# Fitting a helical minibinder to cytochrome c

This site on cytochrome c posed a mixed chemical problem: a small patch of leucine, alanine and threonine lay on a helical surface among acidic side chains and a pair of arginines. A binder had to cover the nonpolar part while accommodating the charges around it.

Target sequence: MRILNRRFGLLMVAAFGCVFAGGCKPLPPSKPAALWSPEEARGAQVYQAYCAKCHYPTTTRGMKGPGLQAITKVKAMPSGAPPTDERLTATILRGRGMMPATQLTDDQLQDLLAYLHSL

Starting binder, 75 residues: PPLQLTAEDLRRVKTFLLVYFVHKQDREAQGGPPTGAEEEEDAEFQRRFDRVERMAKQNPKVRAMLDKIQRFFQQ

Structure prediction before any mutation:
Amino acid sequence: MRILNRRFGLLMVAAFGCVFAGGCKPLPPSKPAALWSPEEARGAQVYQAYCAKCHYPTTTRGMKGPGLQAITKVKAMPSGAPPTDERLTATILRGRGMMPATQLTDDQLQDLLAYLHSL
Amino acid sequence: PPLQLTAEDLRRVKTFLLVYFVHKQDREAQGGPPTGAEEEEDAEFQRRFDRVERMAKQNPKVRAMLDKIQRFFQQ
Repeated sequence: MRILNRRFGLLMVAAFGCVFAGGCKPLPPSKPAALWSPEEARGAQVYQAYCAKCHYPTTTRGMKGPGLQAITKVKAMPSGAPPTDERLTATILRGRGMMPATQLTDDQLQDLLAYLHSL
Repeated sequence: PPLQLTAEDLRRVKTFLLVYFVHKQDREAQGGPPTGAEEEEDAEFQRRFDRVERMAKQNPKVRAMLDKIQRFFQQ
């Protein structure tokens, strides 16, 4: 069972790193935790509770979902959509494909968005 | 200078507007009549939105924010 998770989409696993690791420009590093605002610190906890199981926060390395380093700073998300707060919020609250909808309070969403901007 | 709203206040207004328009769009897509609990929820959302509209009359940053977010969800 544990090995089956790596078999999904493994058709291109070996080539994945070459194509994506060959990215022509480096993404900026994530803000270090020592520099987080209170909102960002609370957002990291929301992230840990709802997002971390599927998304690495400070790298581009994939897990069940893509890594989220600099997600608000790229020109397009993997979906092709720009990473605006409107699009991020719709994706988080509504879900998309294999990403489930997430129920958050307004405060949790505000804190999570602040944290995503720190990545 | 904008009226009496801190940067944190503006972020809270923005977050509410994002949630409001996702909620509204999802309710409209539902098609069927809302339940009694859904009606109460919708009424509370509308009361909060009405307060934001009043703020937008007095604060151009709130007005710009509301217009931008509304345009996004109308597409």

All structures and binding outcomes here were predicted in silico, and none was measured.

In the starting model, binder helix 1 laid Thr15, Leu18 and Val22 along the site, helix 2 supplied a salt bridge, and helix 3 rested against target Glu86 and Arg87. Each mutant was compared with the parent, the best design at that point.

## R48Y+F72M

The R48Y+F72M mutant lost much of its predicted affinity. Binder Arg48, in helix 2, had paired with target Asp106, while Phe72, in helix 3, had covered target Glu86 and Arg87. The mutant could not be placed reliably. Losing the salt bridge was a plausible cause, but neither substitution was tested alone.

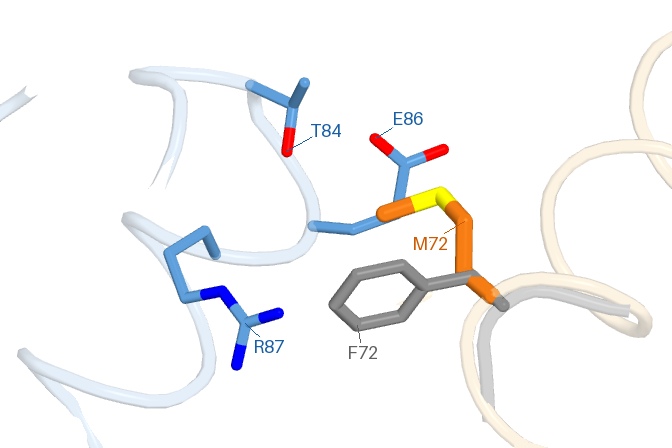
F72M laid onto the parent's pose, with the old side chain gray, the new one orange, and target Thr84, Glu86 and Arg87 blue. These views use one predicted model apiece and draw its polar contacts as dashes; the text counts only contacts that most of the models share.

## K14R+V19L

The K14R+V19L substitutions were about neutral for predicted affinity and were not kept. In binder helix 1, Arg14 preserved the salt bridge to target Asp85 but lost lysine's packing there. Leu19 pressed against target Leu93, Asp106 and Leu109, which valine had only grazed. Gains and losses may have cancelled.

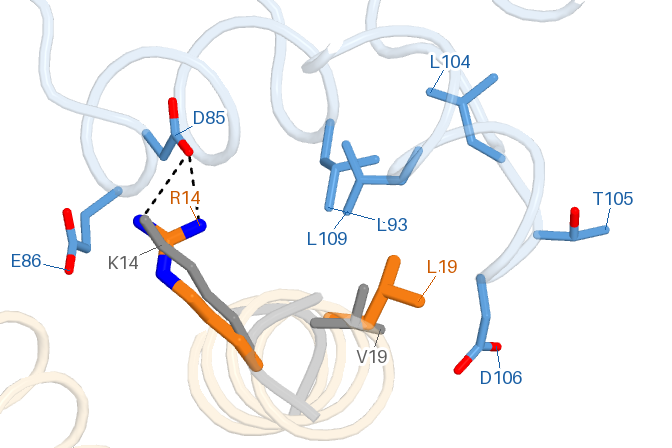
K14R+V19L near target Asp85, Leu93, Asp106 and Leu109.

## R11I+V22T

Predicted binding after R11I+V22T was far weaker. Binder Arg11 had formed a salt bridge with target Glu39, and Val22 had sat on target Ala90 and Leu93. No dependable pose emerged. Either removing the charge or bringing a hydroxyl onto the nonpolar patch could have been responsible.

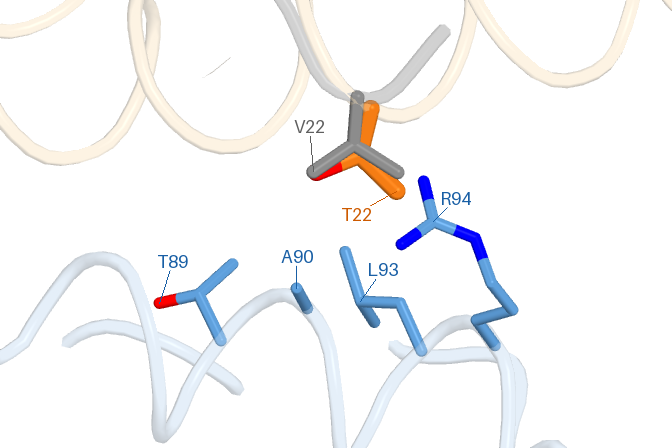
V22T beside target Thr89, Ala90, Leu93 and Arg94.

## L18K

Checked in silico, L18K looked like a large downgrade. Binder Leu18 had nestled against target Asp85, Glu86 and Thr89, whereas the mutant found no convincing placement. Despite the nearby acids, this position apparently needed nonpolar packing more than a complementary charge.

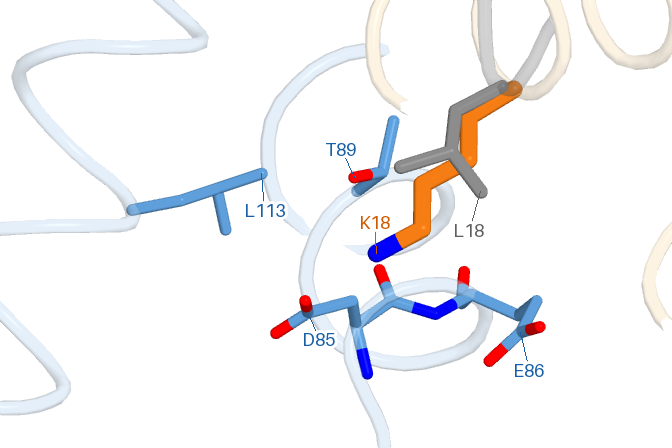
L18K laid onto the parent's pose, with target Asp85, Glu86, Thr89 and Leu113.

## Q25R

It seemed that Q25R left predicted affinity lower. Binder Gln25 had hydrogen-bonded to target Arg94, and Arg25 instead lay against it, probably at the cost of charge repulsion. Binder Arg11, Val22 and Phe73 also lost some packing.

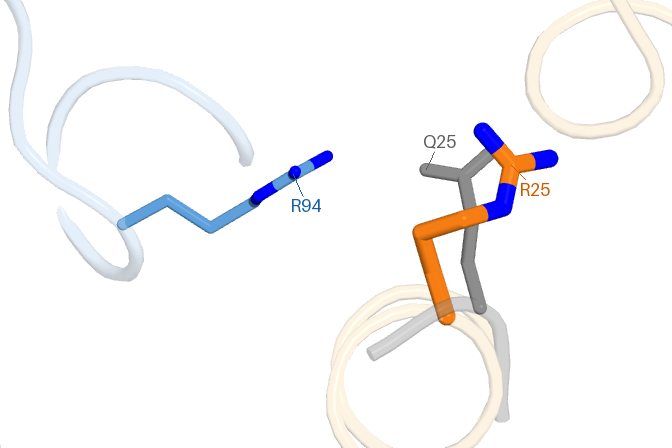
Q25R beside target Arg94.

## F16D+V22I

The F16D+V22I mutant suffered a large loss of predicted affinity. Binder Phe16 had only brushed target Asp106, but an aspartate there might have repelled it. Isoleucine might also have crowded Val22's seat on target Ala90 and Leu93. With no trustworthy pose, both explanations remained guesses.

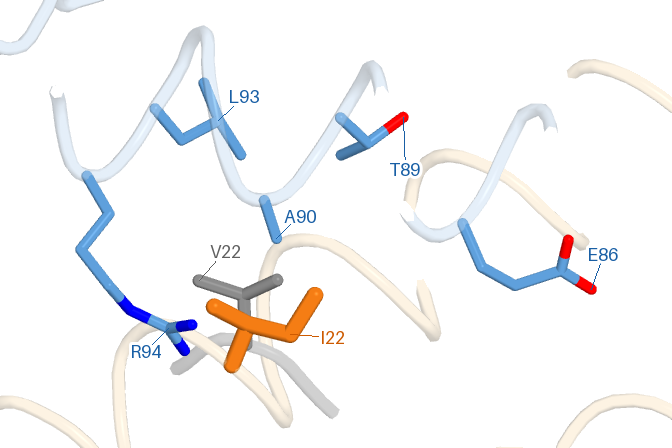
V22I laid onto the parent's pose, near target Thr89, Ala90, Leu93 and Arg94.

## V19I+E39A

The V19I+E39A substitutions enhanced predicted affinity, and this mutant became the parent. Binder Ile19 settled against target Asp106 and Leu109, which valine had scarcely reached. The binder's own residue 39, in helix 2, made no lasting contact as either glutamate or alanine. The contacts suggested better filling at position 19, although removing an acid could also have helped against this acidic site.

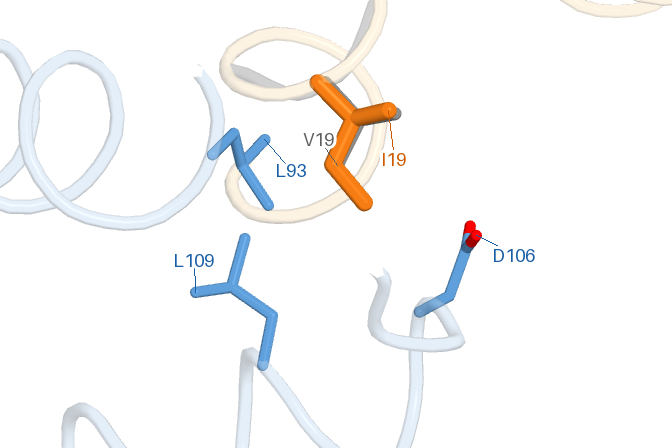
V19I with target Leu93, Asp106 and Leu109.

## R11K

Computed binding after R11K was stronger, and the substitution was carried forward. Binder Lys11 made the same salt bridge to target Glu39 as arginine had, while binder Arg12 lost a backbone hydrogen bond to target Gln110. These contacts did not explain the gain.

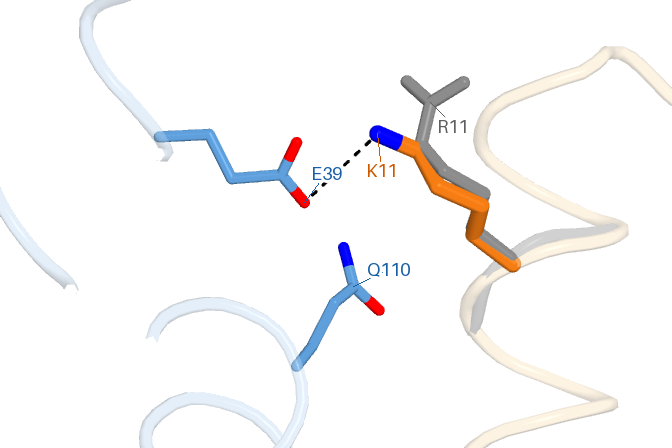
R11K with target Glu39 and Gln110.

## Q25V

In silico, Q25V looked like a wash, so the parent stood. Binder Val25 gave up the hydrogen bond to target Arg94 and hardly reached that residue, while binder Val22 traded packing on target Ala90 for Arg94. The hydrogen bond appeared dispensable.

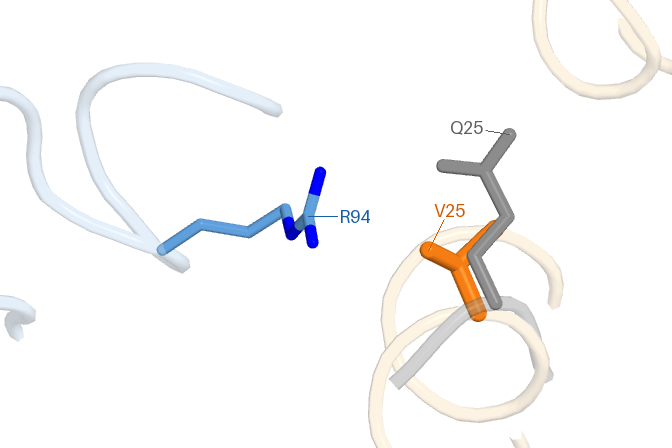
Q25V beside target Arg94.

## D26T+F72S

D26T+F72S appeared to leave predicted affinity higher, and both substitutions entered the parent. Binder Thr26 gave up aspartate's salt bridge to target Arg94, against which binder Val22 now packed. In helix 3, Ser72 still touched target Glu86 but no longer Arg87. The new Val22 contact or the removal of a bulky ring from charged surroundings may have helped, but the two substitutions were not separated.

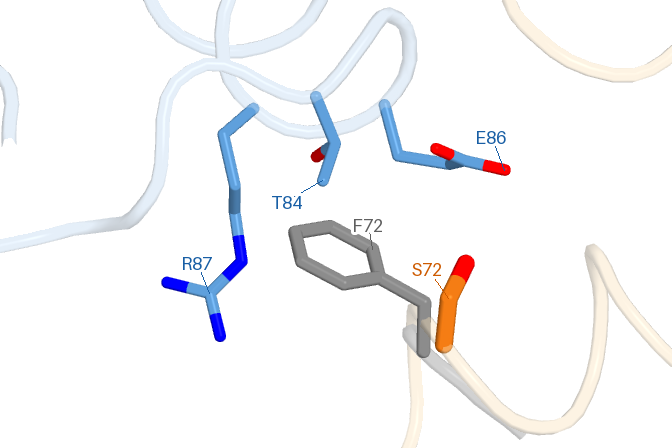
F72S with target Thr84, Glu86 and Arg87.

## V22E+I69R

The V22E+I69R mutant lost predicted affinity heavily. New salt bridges joined binder Glu22 to target Arg94 and binder Arg69 to target Glu86. However, position 22 no longer packed against target Thr89, and binder Ser72 and Phe73 came off Glu86. The ion pairs probably could not repay the lost packing and the cost of holding a carboxylate against target Ala90 and Leu93.

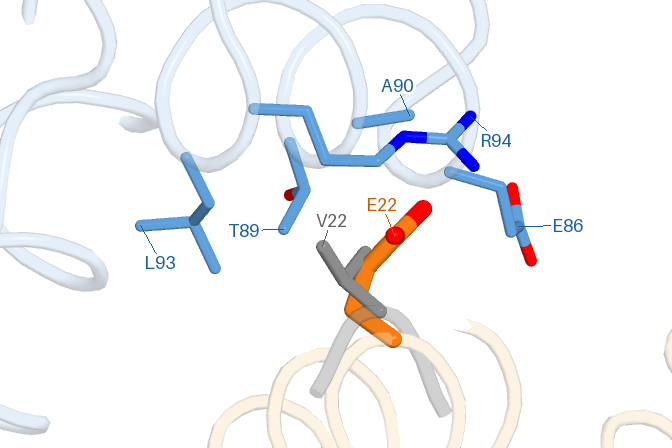
V22E among target Glu86, Thr89, Ala90, Leu93 and Arg94.

## I69L

The I69L substitution was roughly neutral for modelled affinity and was not retained. In binder helix 3, Leu69 leaned on target Glu86, which isoleucine had only skimmed, and Ser72 gained a hydrogen bond to the same residue. Extra contact here seemed to be worth little.

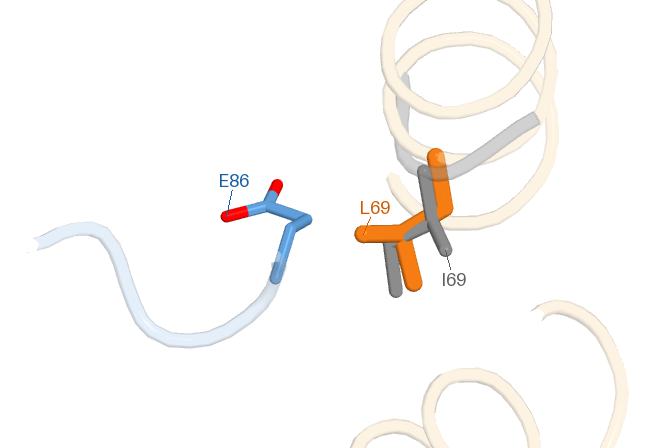
I69L beside target Glu86.

## K11R+V22H

Predicted binding after K11R+V22H was much weaker. Binder Arg11 kept the salt bridge to target Glu39 but lacked the packing that Lys11 by now made on Glu39 and Gln110. Binder His22 held target Leu93 and Arg94 but lost Thr89 and Ala90. The reversion undid an earlier gain, and the imidazole probably fitted poorly in valine's place.

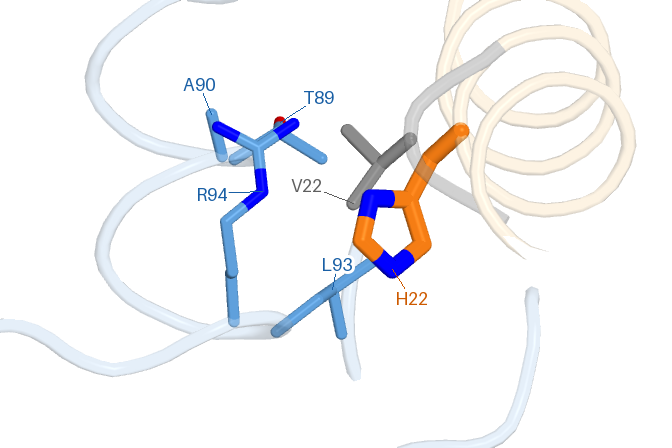
V22H with target Thr89, Ala90, Leu93 and Arg94.

## K11E+R12H

Checked in silico, K11E+R12H looked like a downgrade. Binder Glu11 put a negative charge beside target Glu39, where lysine had made a salt bridge. Binder His12 gained a hydrogen bond to target Gln110, while binder Glu8 lost its own. The charge reversal was the likelier cause.

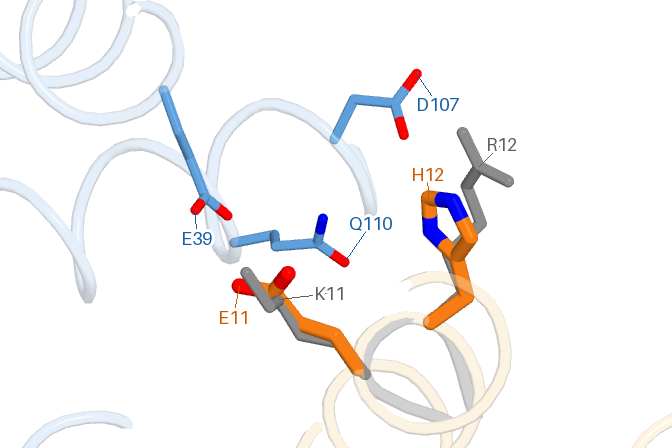
K11E+R12H near target Glu39, Asp107 and Gln110.

## R12P+A29E

It seemed that R12P+A29E left predicted affinity about where it was, and the parent was unchanged. Binder Pro12, like arginine, made only glancing contact with target Gln110. Binder Glu29 formed a salt bridge to target Arg94 from a previously uninvolved position, and binder Gln25 and Thr26 added contacts there. Any benefit may have been offset by proline straining helix 1, where Glu8 lost its hydrogen bond to target Gln110.

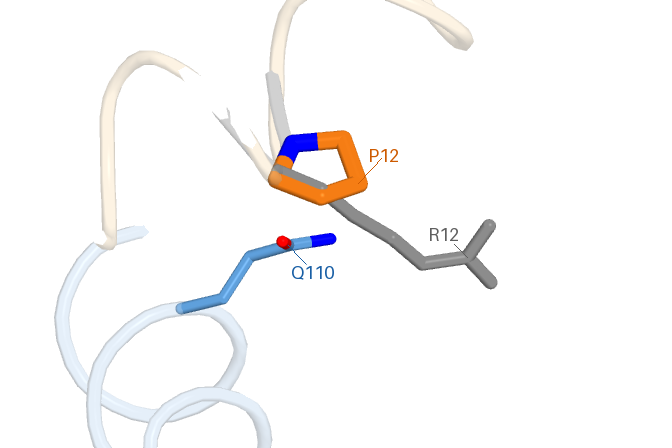
R12P beside target Gln110.

## L18T+I19H

The L18T+I19H mutant fell sharply in predicted affinity. Binder Thr18 still met target Glu86 and Thr89, but both it and Lys14 lost packing on target Asp85. Binder His19 touched target Leu93 and Leu109 and replaced packing on Asp106 with a hydrogen bond. Polar side chains were presumably poor replacements in this aliphatic stretch, though either could have dominated the loss.

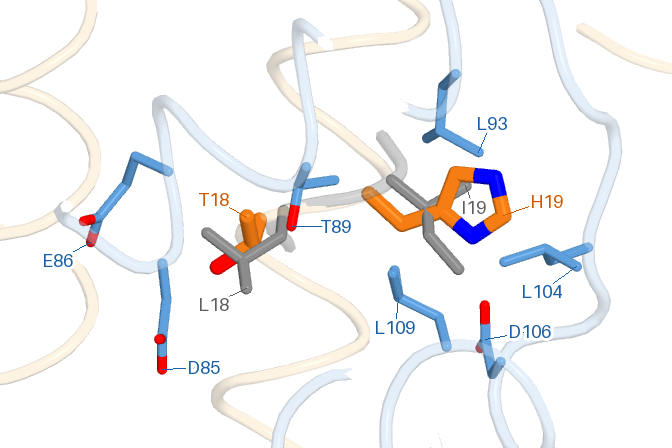
L18T+I19H with target Asp85, Glu86, Thr89, Leu93, Asp106 and Leu109.

## E8R+T15V

The E8R+T15V substitutions were essentially neutral for predicted affinity and were not kept. Binder Glu8 and Thr15 had both hydrogen-bonded to target Gln110. Arg8 made no stable contact, while Val15 preserved threonine's packing on target Asp106, Leu109 and Gln110. Shape seemed to matter more at position 15 than the hydroxyl.

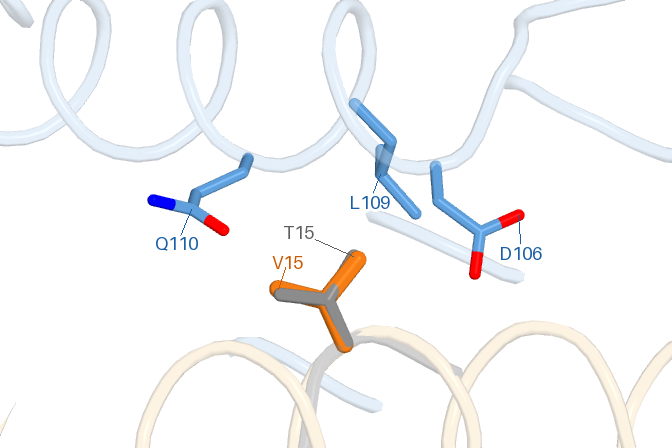
T15V with target Asp106, Leu109 and Gln110.

## The design carrying R11K+V19I+D26T+E39A+F72S

The best design was the parent established by D26T+F72S. Its predicted binding was far better than that of the starting binder, and its interface was modelled with confidence.

Final sequence: PPLQLTAEDLKRVKTFLLIYFVHKQTREAQGGPPTGAEAEEDAEFQRRFDRVERMAKQNPKVRAMLDKIQRSFQQ

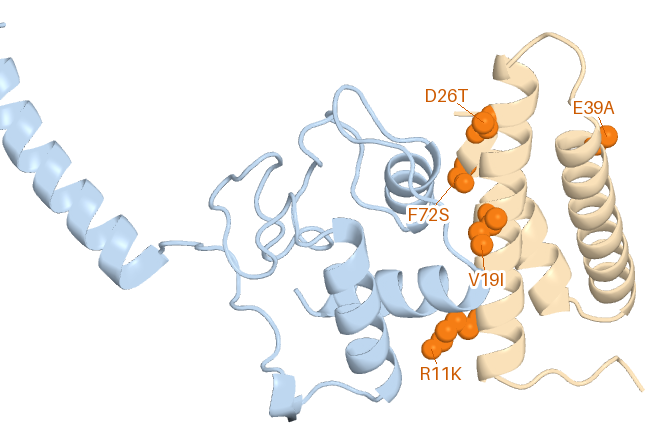
The final complex, with the target pale blue, the binder pale orange and the side chains changed from the start as orange spheres.

## What this target wants from a binder

The predictions favored an aliphatic ridge on binder helix 1: Leu18 against target Asp85, Glu86 and Thr89, Ile19 against target Asp106 and Leu109, and Val22 among target Thr89, Ala90, Leu93 and Arg94. Position 22 appeared to need a small nonpolar side chain. Every mutant carrying threonine, isoleucine, glutamate or histidine there fared far worse, although each had a second substitution. Binder position 15 accepted threonine or the similarly shaped valine.

Around the ridge, the favored design set positive charges against the target's acids, with binder Lys11 on target Glu39, Lys14 on Asp85 and Arg48 on Asp106. Lysine was preferred to arginine at position 11. In binder helix 3, Ser72 and Phe73 rested on target Glu86, and position 72 needed no aromatic ring.

The predictions argued against charged or polar residues at binder positions 18, 19 and 22, and against like charges facing target Glu39 or Arg94. Mutants that added salt bridges or hydrogen bonds to target Glu86 or Arg94 showed no predicted gain, so preserving the ridge appeared to matter more than adding polar contacts around it.